Mutating a minibinder against a DUF6176 family protein

The site on this target, a DUF6176 family protein from Lactobacillaceae, poses a mixed chemical problem. Aromatic and aliphatic side chains lie among acids and glutamines, so a binder must cover greasy surface without stranding polar groups. A 75-residue minibinder meets it with an N-terminal loop and three strands. All structures and effects on binding here are computed by a prediction model, not measured at the bench.

Target sequence: MLELEGFPIFSNKIEKAKDWMAFLKTNQKAVNRTLINENMVSEQIFSLTINNTFYLCWYSQQTKPSQPVQQSTDPVDIKHVQFWNECVDNSKPTLKFKLENSFTPT

Starting binder: RPLDPNYLTEVTELKFPDGNSVLIQAVFDKKTKKMTIKAVKNTDGPLTEEQKKELEKKVKKLAKLYLKKFKKEAQ

Modelled complex:
């Protein structure tokens, strides 16, 4: 199952969002452990700015449904949830994507 | 991973003078109206008995505070 969605960041939290991405990178071993436990094949995070709104976009592939990340007891996930709650502006719409085609040569 | 909009969360870090640290996370399910609260060690090594008692008191206080906050937010 492939998922892609972009989440808007508060304009005054862009530096905190960069700290968030650095935190995930520094803790890559722990992040990868949580993804394995949740049946995730891959997860990539992209950024872009549209009309002065900064977005972080999650692109992921999983083999079966994962638990809500808020239910995880791994400290890296707990801190990730803290960053999310601080940075993501829920008052603005997300960037939604419809999967039109998927091709895998192997 | 993106958050599931059905769940509200609050987290508090309890730091002790010796450098021990605990994350206290409350999670509220908007469908069932139930809350869970957990303490997870953020640092290696055991807590002292005094630290465990302080943690227990803090968790009880936060549970009351967070449940009130979540019910207000979920309205």

Each trial mutates the template, the best design so far, and is compared with it.

Trial 1. P2T/Y7S lowers predicted affinity. In the binder's N-terminal loop, Pro2 rests against target Phe7, Trp58 and Trp84, and threonine keeps these partners. On the first strand, binder Tyr7 lies against target Pro68, Gln70 and Gln71 and hydrogen-bonds to both glutamines, whereas serine only grazes Gln70. The missing ring is a plausible cause, though a polar threonine among aromatics may also cost something.

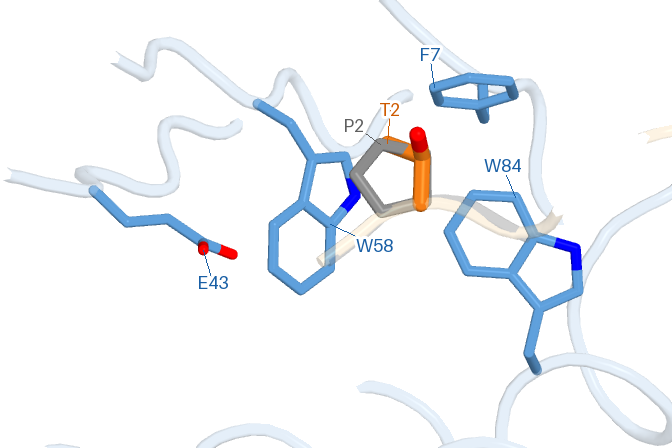
P2T beside target Phe7, Trp58 and Trp84, with the old side chain gray, the new one orange and target residues blue. Each close-up shows one of several predicted models, with close polar atoms joined by dashes; only those that persist from model to model count as bonds in the text.

Trial 2. With L3R/K38E, the modelled interface deteriorates. Binder Leu3, in the loop, touches target Val69, Gln70, Val81 and Trp84. Arginine loses both valines and brings a charge to a largely nonpolar patch. On the third strand, replacing binder Lys38 with glutamate nearly removes the contact with target Thr73. Either change could be responsible.

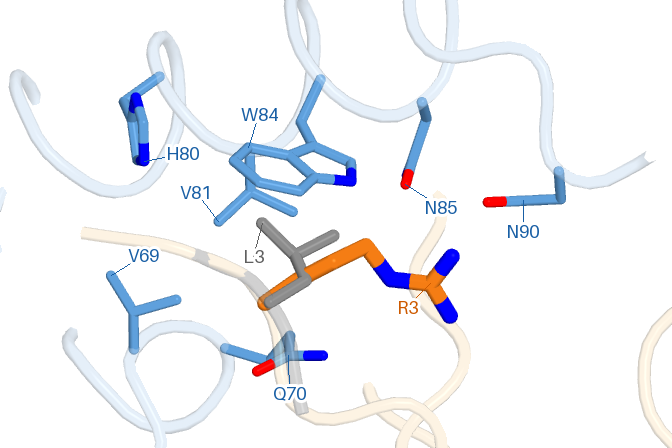
L3R with target Val69, Gln70, Val81 and Trp84.

Trial 3. Predicted affinity is far lower for R1Y/L23I. Binder Arg1 forms a salt bridge with target Glu38 and hydrogen-bonds to target Ser66 and the Gln67 backbone. Tyrosine gives these up, although it reaches target Met40 and keeps the main-chain bonds to target Glu43 and His80. On the second strand, binder Leu23 spans target Pro75 and Ile78, while isoleucine reaches only Ile78. Losing both a polar network and some packing may explain the size of the drop.

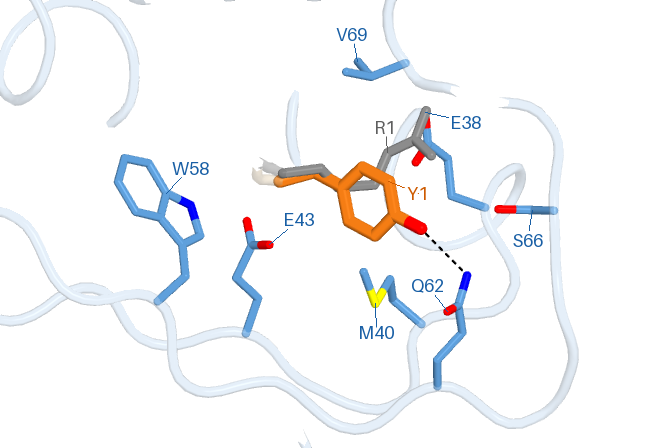
R1Y with target Glu38, Met40, Glu43 and Ser66.

Trial 4. Y7R/L23I also gives lower predicted affinity. Binder Arg7 holds target Pro68 and Gln70 but misses Gln71. Binder Ile23 now scarcely meets target Ile78, and the neighbouring binder Val40 loses target Pro75. Isoleucine branches closer to the backbone than leucine, which may make it a poorer fit against this target helix.

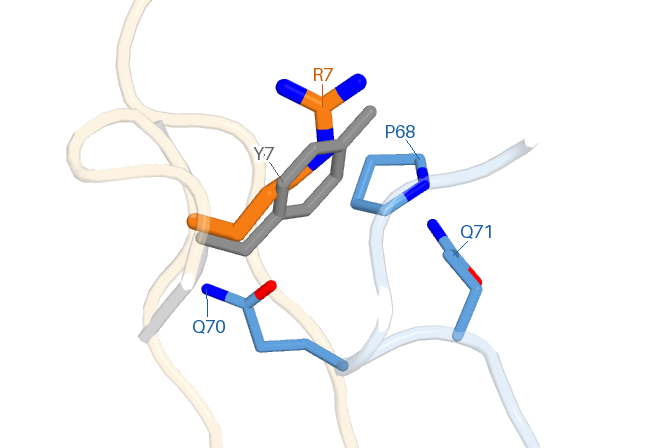
Y7R with target Pro68, Gln70 and Gln71.

Trial 5. P2L/V11H makes the modelled interface deteriorate sharply. No reliable binding pose emerges, so there are no new contacts to interpret. Leucine may be too bulky for the aromatic cluster around binder Pro2, or histidine may fit poorly where binder Val11, on the first strand, meets target Ile78 and Gln82.

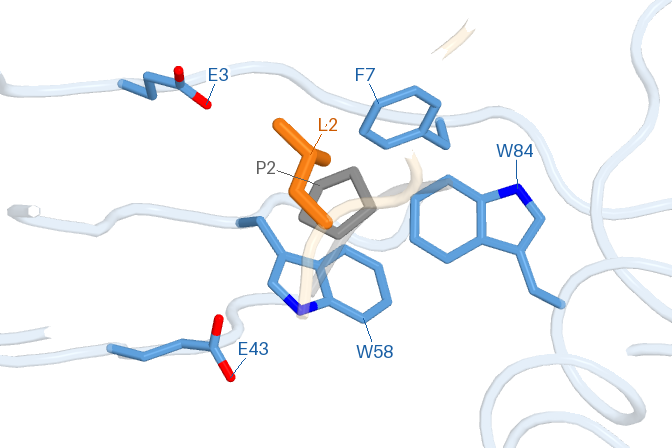
P2L with target Phe7, Trp58 and Trp84.

Trial 6. L3P/V27L leaves predicted affinity about the same. Binder Pro3 retains target Gln70 and Trp84 but releases Val69 and Val81. Leucine in place of binder Val27, on the second strand, adds target Gln71 to its Gln70 contact. Since proline sheds the same valines as arginine did, that loss alone probably does not explain trial 2. The starting design remains the template.

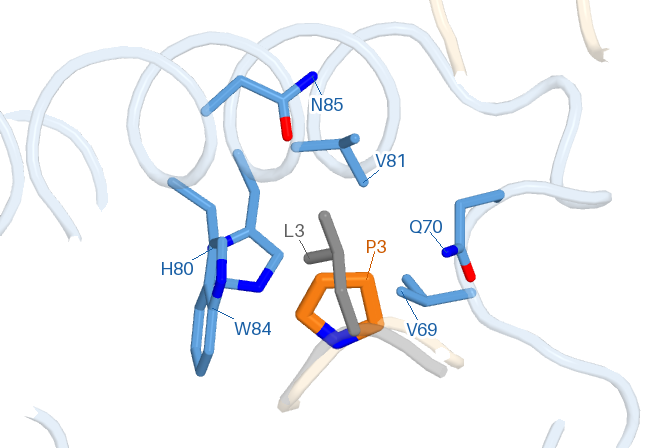
L3P with target Val69, Gln70, Val81 and Trp84.

Trial 7. L55V/E73A raises predicted affinity. Both positions lie in the binder's helix, and neither has a lasting target contact before or after. Binder Arg1 even loses its hydrogen bond to target Ser66, so the contacts do not explain the gain. An indirect effect through the binder's fold is possible. Both mutations enter the template.

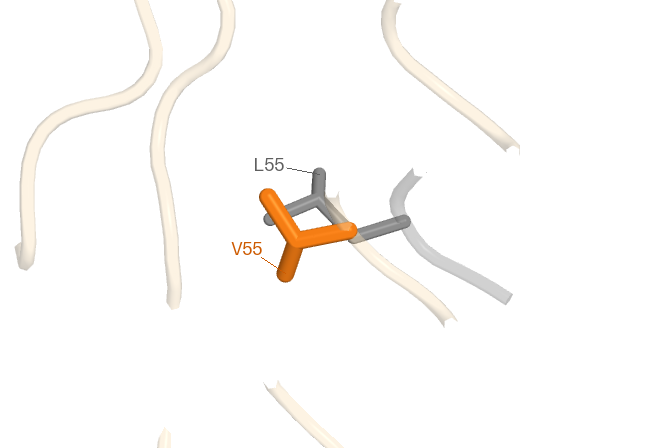
L55V, with no target residue near enough to be drawn.

Trial 8. For K58E/A74V, the modelled interface is essentially unchanged. The charge reversal and the added bulk both fall in the binder's helix, clear of the target. The bond from binder Arg1 to target Ser66 returns without evident benefit, and the mutations are not kept.

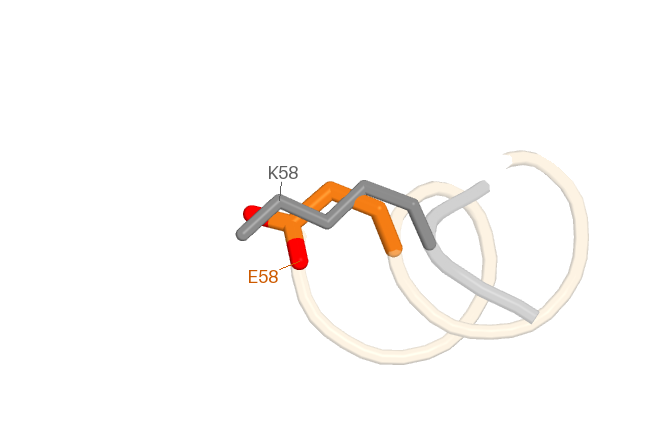
K58E, with no target residue within drawing range.

Trial 9. Predicted affinity is lower with P2V/L23H. Binder Val2 touches the same aromatics as proline but lacks the ring that restrains the backbone. Binder His23 keeps target Ile78 and loses Pro75, and binder Asn42 loses its hydrogen bond to target Lys79. As with isoleucine, poorer coverage of the target helix from position 23 is a possible cause.

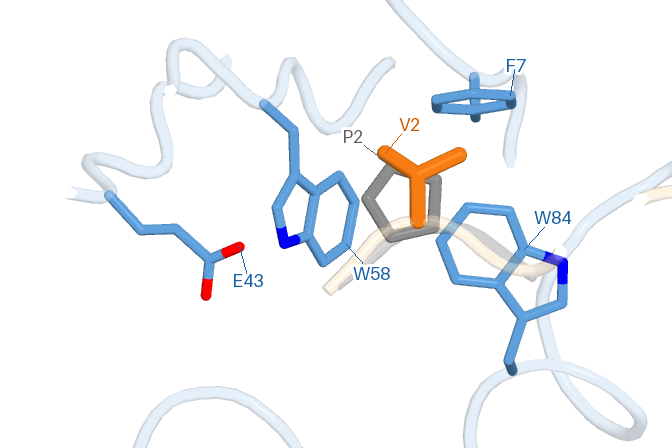
P2V with target Phe7, Trp58 and Trp84.

Trial 10. Under R1M/D4E, the modelled interface deteriorates. Binder Met1 preserves the template's packing against target Glu38, Met40 and Val69, but cannot form the salt bridge or the bond to the target Gln67 backbone. In the same loop, binder Glu4 reproduces the contacts of Asp4 with target Pro68 and Gln70. Together with trial 3, this suggests that arginine's charged, hydrogen-bonding tip offers more than packing alone.

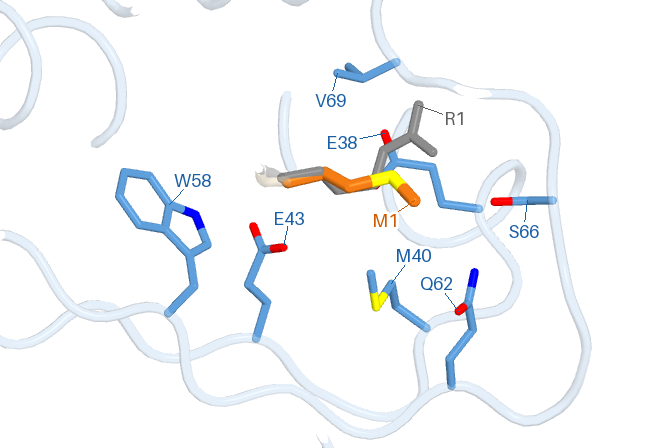
R1M with target Glu38, Met40, Glu43 and Val69.

Trial 11. L3P/V55L has little effect on predicted affinity. Binder Pro3 this time keeps target Val69 along with Gln70 and Trp84, losing only Val81. The restored Leu55 in the binder's helix stays out of contact. Proline again appears tolerated, but because it accompanies the reversion, the contribution of Val55 remains unresolved. The template stands.

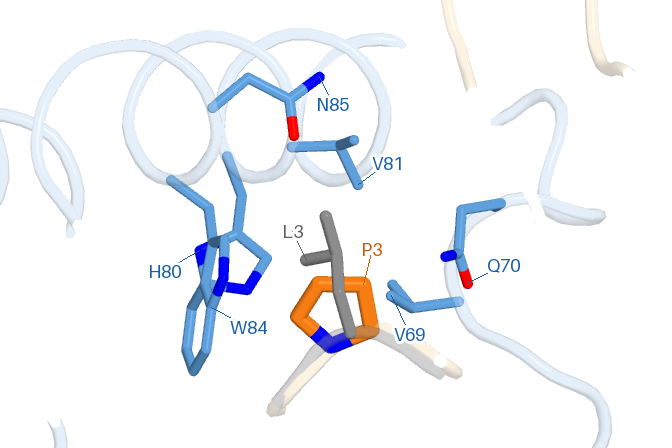
L3P beside target Val69, Gln70, Val81 and Trp84.

Trial 12. Predicted affinity holds roughly steady with L3M/Q25E. Binder Met3, flexible and nonpolar, keeps all of leucine's partners. On the second strand, binder Gln25 hydrogen-bonds to the backbone of target Gln70 and Ser72. Glutamate, which lacks the amide donor, retains only the packing against target Ile78, so those bonds seem dispensable. Binder Arg1 also loses its salt bridge to target Glu38, suggesting that this bridge is not arginine's whole value. Neither mutation is kept.

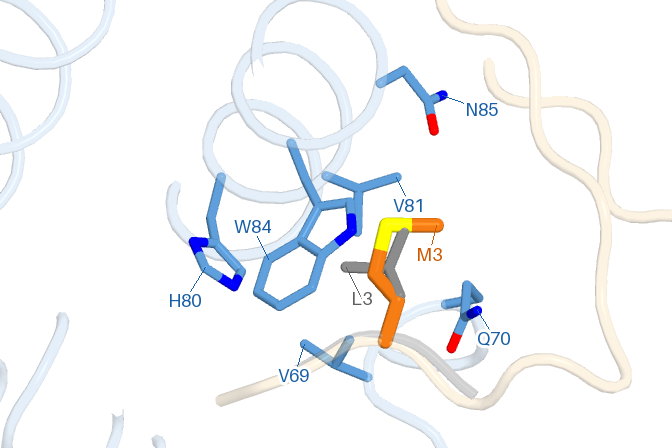
L3M with target Val69, Gln70, Val81 and Trp84.

Trial 13. L65K/A73E leaves the modelled interface about as good as before. Both mutations put charges in the binder's helix, and neither steadily touches the target. Glu73 returns without a clear penalty, but alongside another change, so the gain in trial 7 still cannot be assigned to a single mutation. The template is retained.

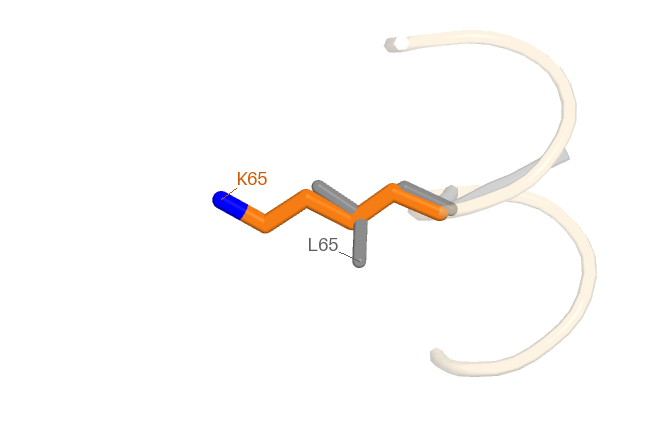
L65K, with no target residue close enough to show.

Trial 14. Y7I/K41E gives far lower predicted affinity. Binder Ile7 keeps target Pro68 and Gln70 but loses Gln71, and binder Val27 slips off Gln70. A branched side chain may cover this stretch less well than a flat ring. Binder position 41, on the third strand, only brushes target Pro75 as either lysine or glutamate, though the charge reversal could act at a distance. The contacts account only partly for so large a fall.

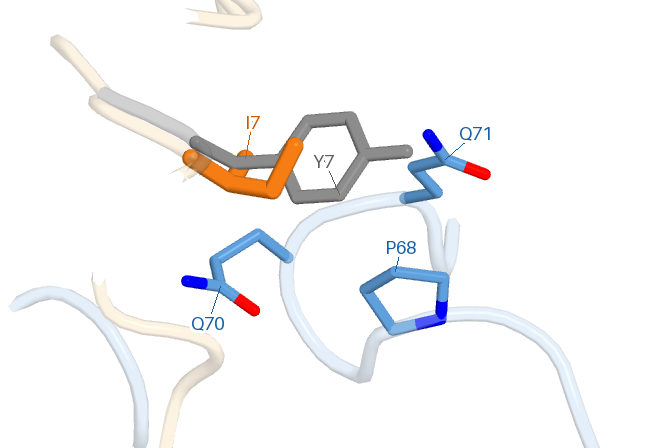
Y7I with target Pro68, Gln70 and Gln71.

Trial 15. With Y7F/V11I, predicted affinity is much the same. Binder Phe7 keeps the packing against target Pro68, Gln70 and Gln71, losing only the hydrogen bond to Gln71. Binder Ile11 adds target Val81 to Ile78 and Gln82. Set beside serine, arginine and isoleucine at position 7, this suggests that the ring matters more than the hydroxyl. The template does not change.

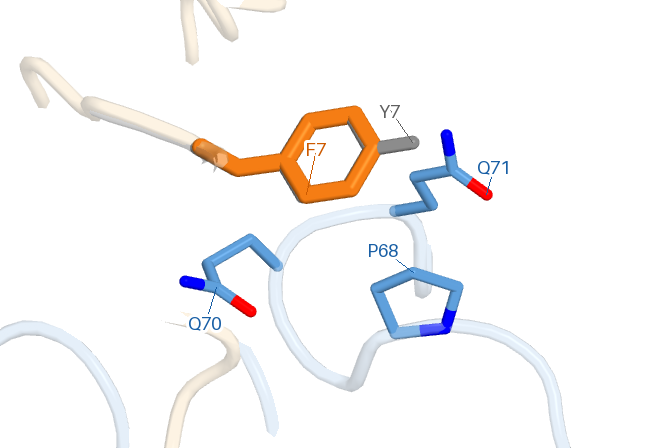
Y7F with target Pro68, Gln70 and Gln71.

Trial 16. The modelled interface improves with Q25M/L62A. Binder Met25 trades glutamine's hydrogen bonds for wider packing, against target Gln70, Ile78 and Val81. Binder Glu13 gains a salt bridge to target Lys79 as binder Asn42 lets go of it. Binder position 62, in the helix, has no steady target contact as leucine or alanine. Filling a nonpolar patch with methionine is a reasonable explanation, although the mutations are not tested apart. Both join the template.

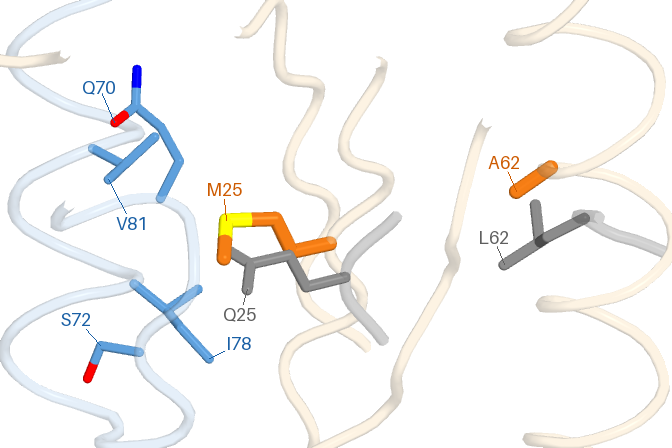
Q25M/L62A, with target Gln70, Ser72, Ile78 and Val81.

The best design overall carries Q25M/L55V/L62A/E73A. Its interface is modelled with confidence, and its predicted affinity is far higher than that of the starting binder.

Final binder: RPLDPNYLTEVTELKFPDGNSVLIMAVFDKKTKKMTIKAVKNTDGPLTEEQKKEVEKKVKKAAKLYLKKFKKAAQ

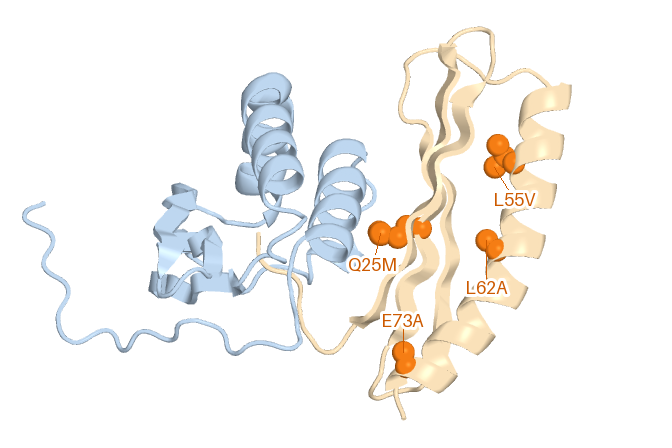
The whole final complex, with the target pale blue, the binder pale orange and side chains that differ from the start as orange spheres.

For this target, the predictions favor a binder anchored by its N-terminal loop, with arginine at position 1 among target Glu38, Ser66 and Gln67, and proline at 2 against target Phe7, Trp58 and Trp84. Position 3 accepts leucine, methionine or proline beside target Trp84. Along the strands, they favor an aromatic ring at 7 over target Pro68 and Gln70, and nonpolar side chains around target Ile78: valine or isoleucine at 11, leucine at 23 and methionine at 25.

The predictions argue against replacing binder Arg1, Pro2 or Leu23, removing the ring at 7, placing arginine at 3 or histidine at 11, and turning binder Lys38 or Lys41 into glutamate. Every trial pairs two mutations, so each of these preferences is an inference.